# Side-chain changes in a minibinder against a cupin domain protein

The target is a cupin domain-containing protein from Myxococcota.

Target sequence: MLVKKGQGFPRDALFGGEGTVTVWDLLGRAAAPPFTAILGCELEARGSVGRHVQEEFAEIVIGLEGEGVATVDGAERALGPGDVVHLPLGAVLSIDNRGDTPLRYLIIKASAG

Starting binder sequence: MEEEVERMRRIFEKILELRREGKISSKQAYEIARYYLKKVDKDSFEEIFQIADEIFKGEKDDFYLNFLLAVYRAFEQ

Predicted complex (target, then binder):
Amino acid sequence: MLVKKGQGFPRDALFGGEGTVTVWDLLGRAAAPPFTAILGCELEARGSVGRHVQEEFAEIVIGLEGEGVATVDGAERALGPGDVVHLPLGAVLSIDNRGDTPLRYLIIKASAG
Amino acid sequence: MEEEVERMRRIFEKILELRREGKISSKQAYEIARYYLKKVDKDSFEEIFQIADEIFKGEKDDFYLNFLLAVYRAFEQ
């Protein structure tokens, strides 16, 4: 499954999490309002992305491969293949990969118009 | 180049200051950064990206990753 474009940029301990998440900028510089980014993401086994708030853009997170948990404002949501998680402005997100394989997901960011 | 990187460090620090004070928006922060990044030698990407990471990694909102993405895009075709 190809969710990569270009080199991408790995982030260690993103937002105070564990391990490495690698982010690929699939949308790039192309203008696509209201969408501001489409990101491919790979969070290593047993890794996490720490708590952070969606201050600027709303997001949709789509699980592609692996089994993870997205915590949205303290409520755990499954993030596996086909799962869709919506983050409105102001929502606090963290992501945990509690499994032994990489967690792969997409992030779609949009202006709240 | 160290001179160029040092200049960008000061610019990013000022952007952070102004945004935290509410004097500029996130959108304005990206626009200011993009303006100065146009002048930067493309071979300085890794150093400049690292500086942005160090300066903005304390932000607990989506601005941190969004700003890093803006810097990344400034060096891509």

All structures and binding outcomes here are computed predictions, and none has been measured.

(1) L69I changes a leucine in binder helix 4 that rests against the target's Phe9, Asp25 and Leu39. The variant is predicted to be about as potent as the starting design, which remains the current lead. Ile69 keeps only the Leu39 contact, suggesting that the other contacts contribute little from this position.

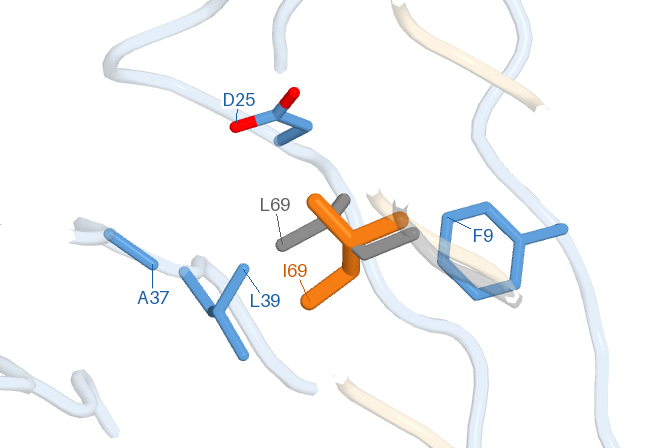
L69I beside target Phe9, Asp25, Ala37 and Leu39, with the old side chain gray, the new one orange and target residues blue. Dashes in these pictures mark polar contacts in a single prediction; the text follows the consensus of the predictions, so the two can differ.

(2) F49A/D62I alters two helices. Binder Phe49, in helix 3, lies against target Phe9 and Arg11. Binder Asp62, in helix 4, hydrogen-bonds to the target backbone at Val53, Glu55, Glu56 and Phe57. If both changes are made, the binder is expected to bind far worse. It can no longer be placed reliably on the target. Isoleucine's side chain cannot accept hydrogen bonds and alanine offers little packing surface, so either change could be responsible.

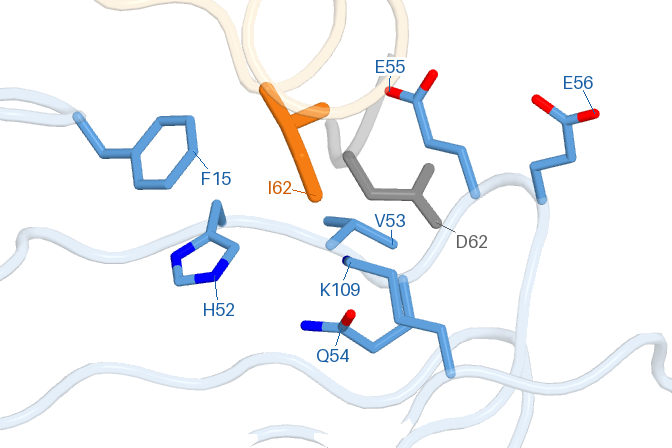
D62I with target Phe15, His52 through Glu56, and Lys109.

(3) S26N/D62H replaces the same aspartate along with Ser26 in helix 2, which only grazes target Glu56. This variant is modelled as a far weaker binder than the current lead. Again no dependable binding geometry emerges. Histidine may fit poorly against the loop that holds aspartate, although its effect is not isolated.

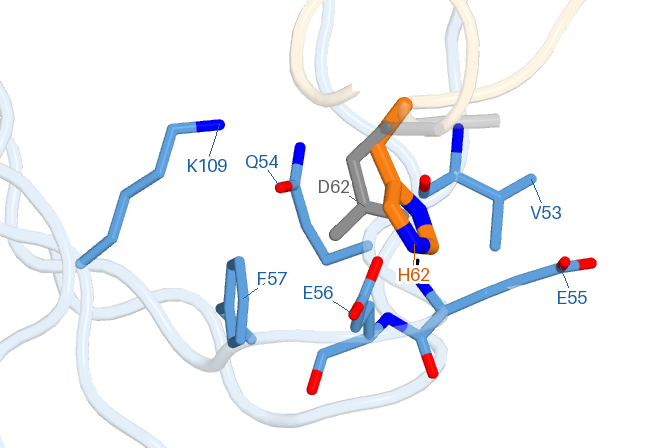
D62H with target Val53 through Phe57 and Lys109.

(4) F49Y adds a hydroxyl to the binder ring that meets target Phe9 and Arg11. With this change, predicted affinity falls. Tyr49 retains Phe9 and hydrogen-bonds to Arg11, while binder Leu65 shifts from target Phe9 to Leu14. The new bond may not repay the cost of desolvating the hydroxyl and rearranging nearby packing.

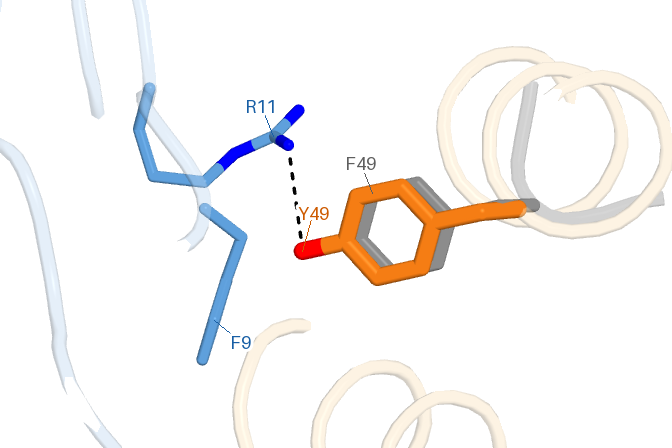
F49Y beside target Phe9 and Arg11.

(5) Y64Q replaces a helix 4 tyrosine lying against target Leu14 and Phe15. When it is introduced, computed binding improves, and the variant becomes the current lead. Gln64 still touches Phe15 and now hydrogen-bonds to target Arg11. Binder Leu65 takes over from Leu68 against that arginine, and binder Tyr72 gains packing with target Gly8. A slender, polar side chain seems to suit a site bordered by both a ring and a charge.

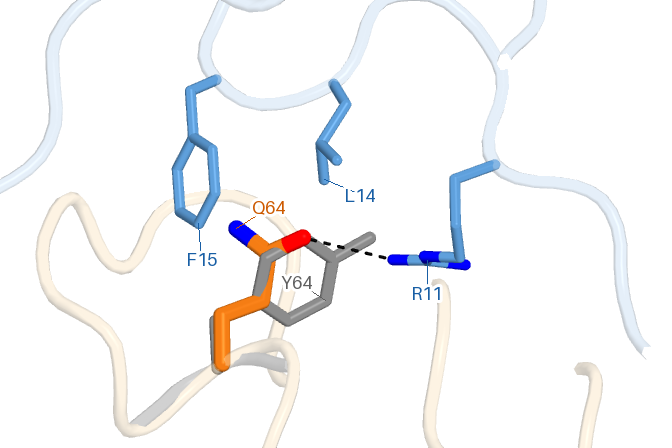
Y64Q among target Arg11, Leu14 and Phe15.

(6) D61K/D62E reverses the charge of binder loop residue Asp61, which touches target Val53 and Glu55, and lengthens the backbone-binding Asp62. Predicted binding suffers greatly. Lys61 turns toward target Phe15, Arg51 and His52, and Glu62 keeps the bonds to the Glu55–Phe57 backbone. However, binder residues 60 and 62 both lose their backbone pairing with target Val53. The salt bridge from binder Arg19 to target Glu55 also disappears, as does the bond from Gln64 to target Arg11. Together the changes appear to pull this segment out of register.

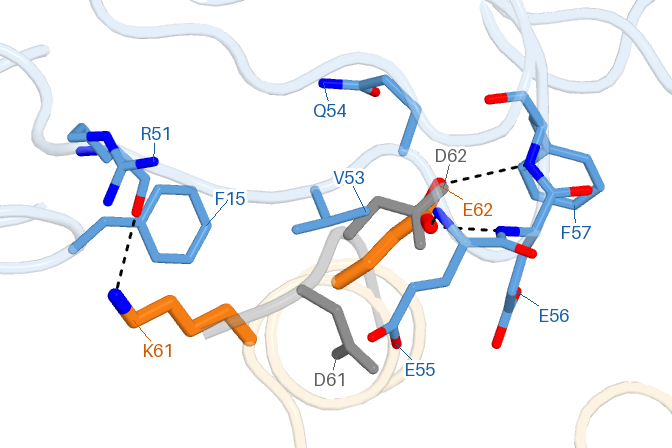
D61K/D62E with target Phe15, Arg51 and Val53 through Phe57.

(7) D61S/E76Q removes two binder loop charges: Asp61 lies near target Glu55, while Glu76 lies near target Asp25 and bonds through its backbone to Arg29. The pair is predicted to render the binder more potent and is carried into the current lead. Ser61 keeps the old packing and adds a hydrogen bond to Glu55, while Gln76 preserves the Arg29 bond. Relief of repulsion between acids is a plausible reason, though neither change can be credited alone.

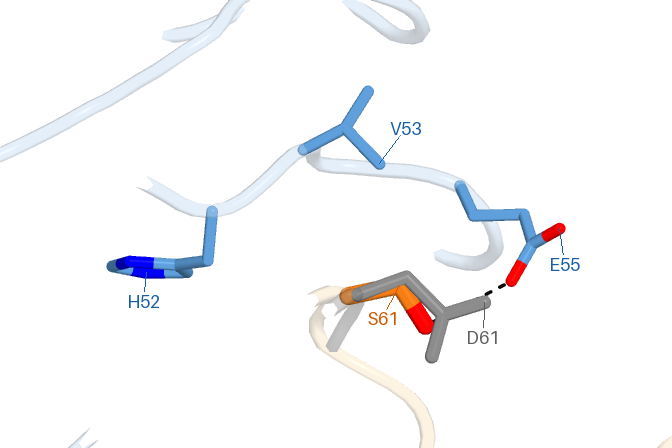
D61S beside target His52, Val53 and Glu55.

(8) F45L/D53Q alters helix 3, where Phe45 brushes target Gln7 and Asp53 forms a salt bridge with target Arg11. If these changes are made, the binder is expected to bind worse. Gln53 touches and hydrogen-bonds to Arg11, but Leu45 makes no lasting contact. Binder Leu65 loses Arg11, and binder Tyr72 loses its hold on target Gly8. These indirect losses may explain the decline.

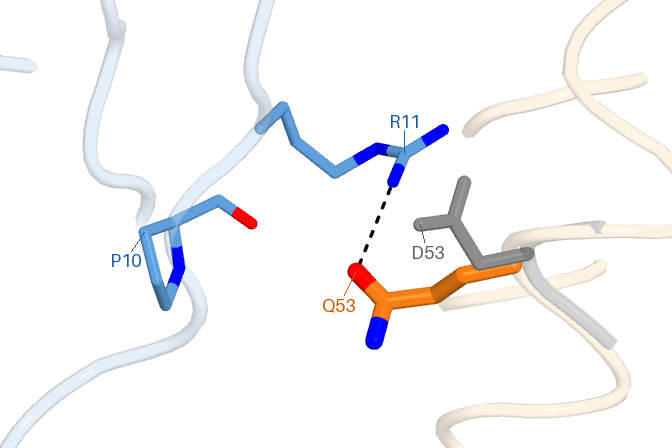
D53Q beside target Pro10 and Arg11.

(9) S26A removes the hydroxyl from a helix 2 serine that, in the current lead, rests against target Glu56. The variant is modelled as a roughly equally effective binder and is not retained. Ala26 makes the same contact, so the hydroxyl appears dispensable.

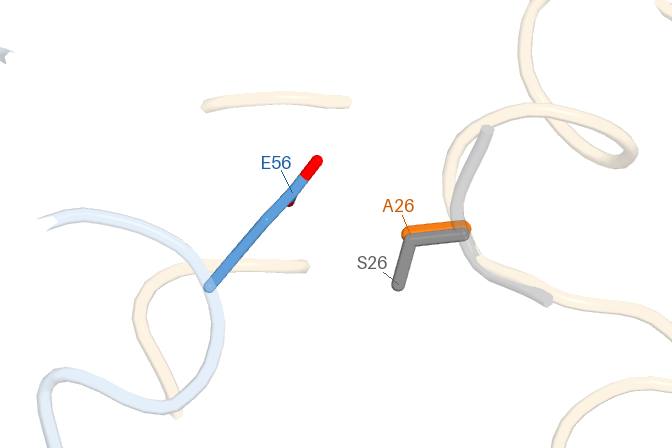
S26A next to target Glu56.

(10) Q64I replaces the binder glutamine that bonds to target Arg11 and touches Phe15. With this change, computed affinity falls sharply. Ile64 finds no persistent partner, and binder Leu65 loses target Phe9 and Arg11. Isoleucine branches close to the backbone, which may limit its reach and disturb its neighbor in the helix.

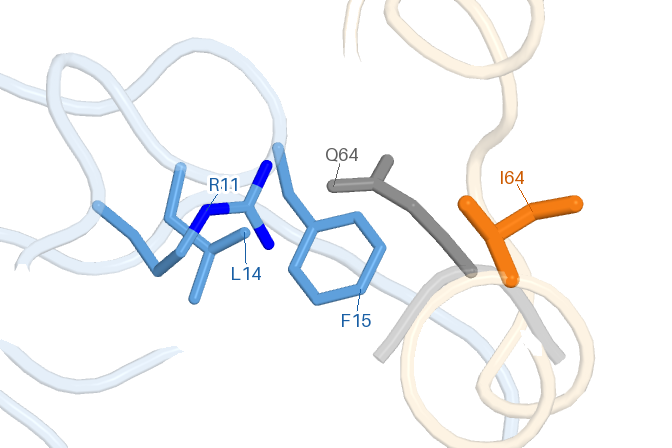
Q64I with target Arg11, Leu14 and Phe15.

(11) L65I changes that neighbor, which sits against target Phe9 and Arg11. When it is introduced, predicted binding is essentially unchanged, and the current lead stands. Ile65 keeps Arg11 and exchanges Phe9 for target Leu14 and Phe15. One nonpolar surface apparently substitutes for another.

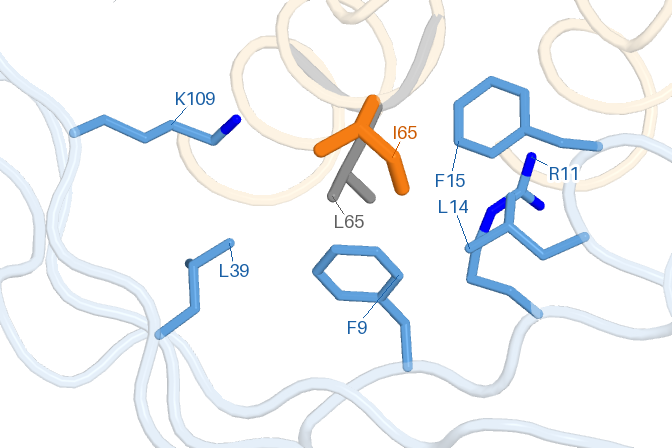
L65I among target Phe9, Arg11, Leu14, Phe15, Leu39 and Lys109.

(12) Y30K/Q64L replaces Tyr30 in helix 2, which touches and hydrogen-bonds to target Glu56, together with Gln64, the partner of target Arg11 and Phe15. Modelled binding is largely unaffected, and neither change is kept. Lys30 forms a salt bridge with Glu56. Leu64 retains Phe15 without the Arg11 bond, while binder Asp53 and Leu68 pack against that arginine in place of Leu65. Unless Lys30 masks a loss, the comparison with isoleucine suggests that shape at position 64 matters more than the hydrogen bond alone.

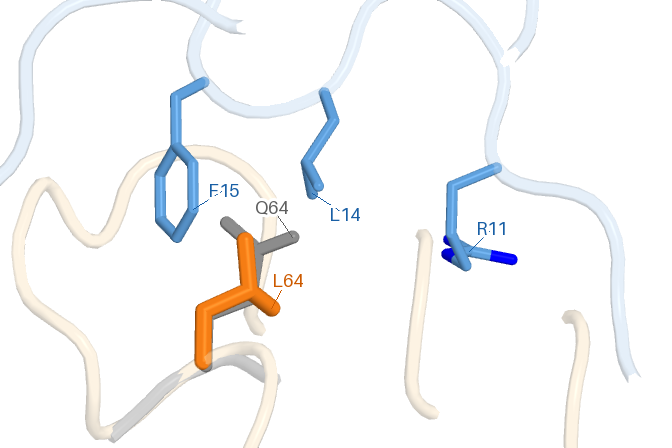
Q64L with target Arg11, Leu14 and Phe15.

(13) D53G removes the helix 3 side chain that forms a salt bridge with target Arg11. The change is predicted to render the binder more potent, and it joins the current lead. Gly53 hydrogen-bonds to Arg11 through its backbone, and binder Leu68 replaces Leu65 against the arginine. Glycine usually costs helix stability, but here it may give Arg11 room to settle closer, while an exposed salt bridge is often worth little in water.

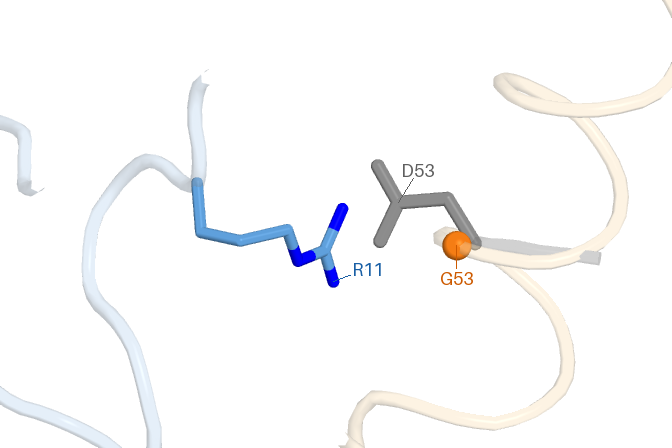
D53G next to target Arg11.

(14) Y30H/K57W changes the binder tyrosine bonded to target Glu56 and a helix 3 lysine that scarcely reaches target Arg11. If both are made, the binder is expected to bind about equally well, so the current lead stays. His30 preserves a hydrogen bond to Glu56, Trp57 only skims target Arg11, Asp12 and Ala13, and binder Gly53 loses its Arg11 bond. Position 30 seems to accept several kinds of donor, while the large indole finds little to grip.

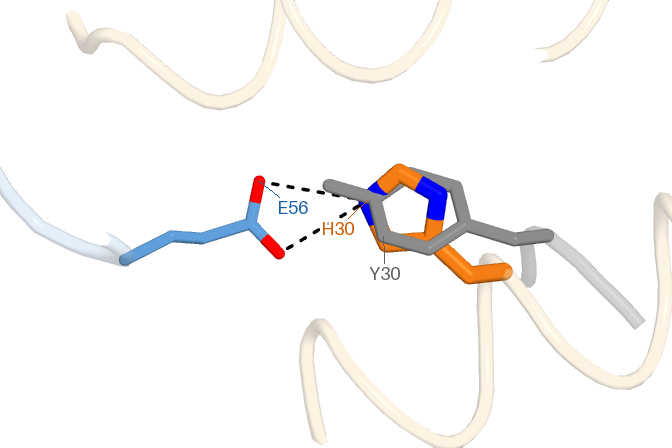
Y30H next to target Glu56.

(15) F49P puts proline into helix 3 in place of the ring resting on target Phe9. This variant is modelled as a weaker binder than the current lead. Pro49 makes no sustained contact, and binder Tyr72 loses target Gly8 and Asp25. New contacts, from binder Leu68 to Phe9 and from binder Ser26 and Phe63 to target Glu56, apparently do not compensate. Both the missing ring and proline's strain on the helix may contribute.

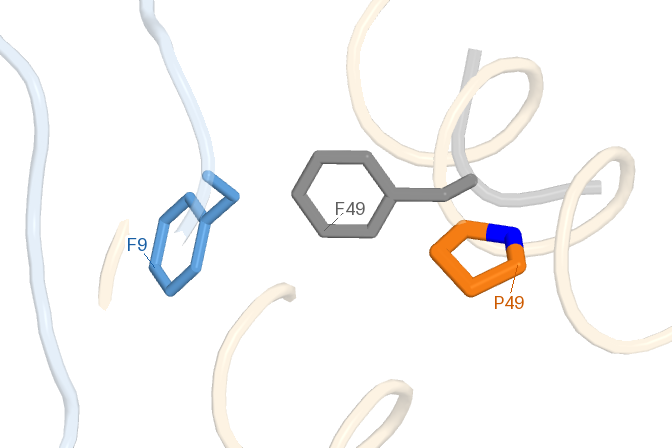
F49P beside target Phe9.

(16) G58D adds an acid at a binder loop position with no regular target contact. With this change, predicted affinity stays about where it was, and the current lead keeps glycine. Asp58 also finds no partner, which probably explains the indifference.

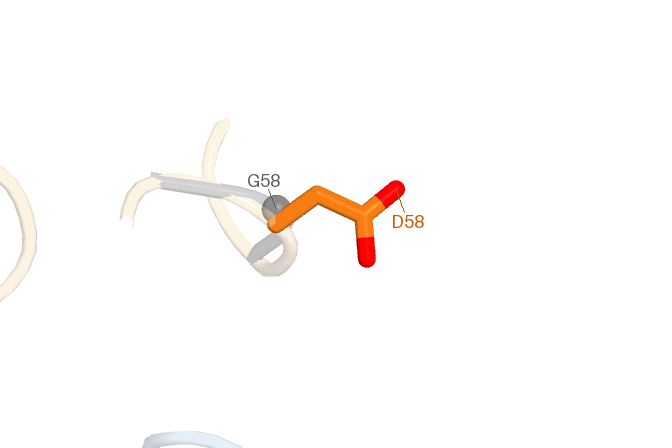
G58D, with no target residue near enough to be drawn.

(17) G53A/F63D adds a methyl to the binder glycine bonded to target Arg11 and replaces Phe63 in helix 4, which lightly touches target Glu55 and Glu56. When the pair is introduced, computed binding is greatly weakened. Ala53 hardly reaches Arg11, and Asp63 has no stable contact. Binder Tyr30 loses Glu56, and binder Ser61 loses target Val53. The methyl may displace the arginine, or exchanging a ring for an acid may unsettle the binder near the acidic target loop. This variant cannot separate the two effects.

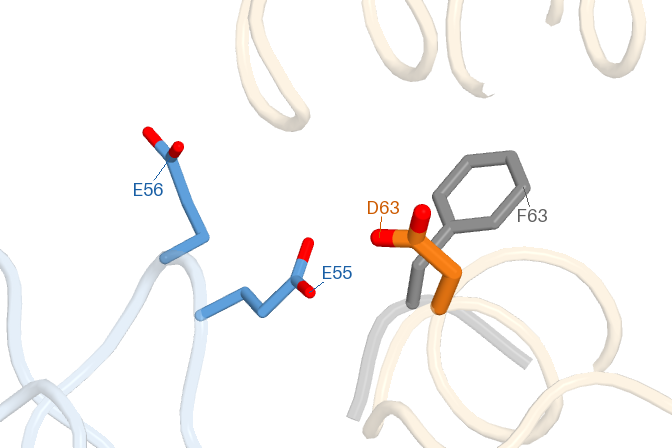
F63D with target Glu55 and Glu56.

The best design overall is variant 13, which carries D53G/D61S/Y64Q/E76Q. It is predicted to bind far better than the starting design, and its interface is modelled with confidence.

Final binder sequence: MEEEVERMRRIFEKILELRREGKISSKQAYEIARYYLKKVDKDSFEEIFQIAGEIFKGEKSDFQLNFLLAVYRAFQQ

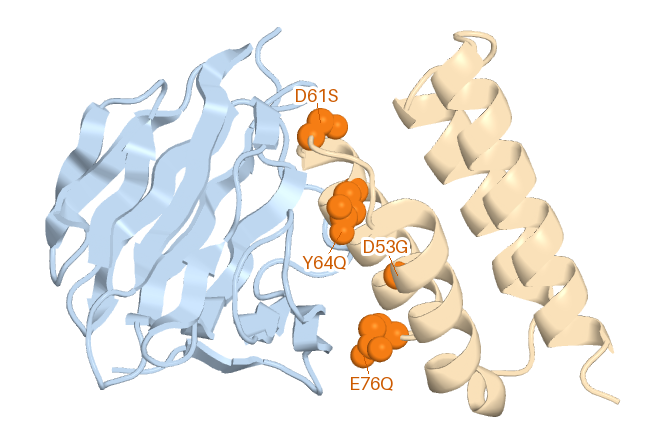
The final complex, with the target pale blue, the binder pale orange and side chains that differ from the start as orange spheres.

The predictions favor a binder whose helix 4 and preceding loop carry most of the interface. Binder Lys60 and Asp62 pair with the backbone of target Val53, and Asp62 also holds the Glu55–Phe57 backbone. Every variant that replaces this aspartate fares far worse, although each includes a second change. Binder Asn66 bonds to target Glu56 and Lys109, binder Tyr72 to the target backbone at Gln7 and Gly8, and binder Arg73 to target Asp25, but none of these three is tested by substitution.

Around target Phe9, Arg11 and Phe15, the predictions favor phenylalanine at binder position 49, glycine at 53 and glutamine at 64. Leucine or isoleucine serves at 65 and 69, and position 30 tolerates varied hydrogen-bond donors facing target Glu56. Neutral polar residues at 61 and 76, tested together, are preferred to acids near the target's own acids. The changes to avoid are tyrosine or proline at 49, isoleucine at 64, the pairs F45L/D53Q and G53A/F63D, and those that disrupt the backbone pairing with target Val53.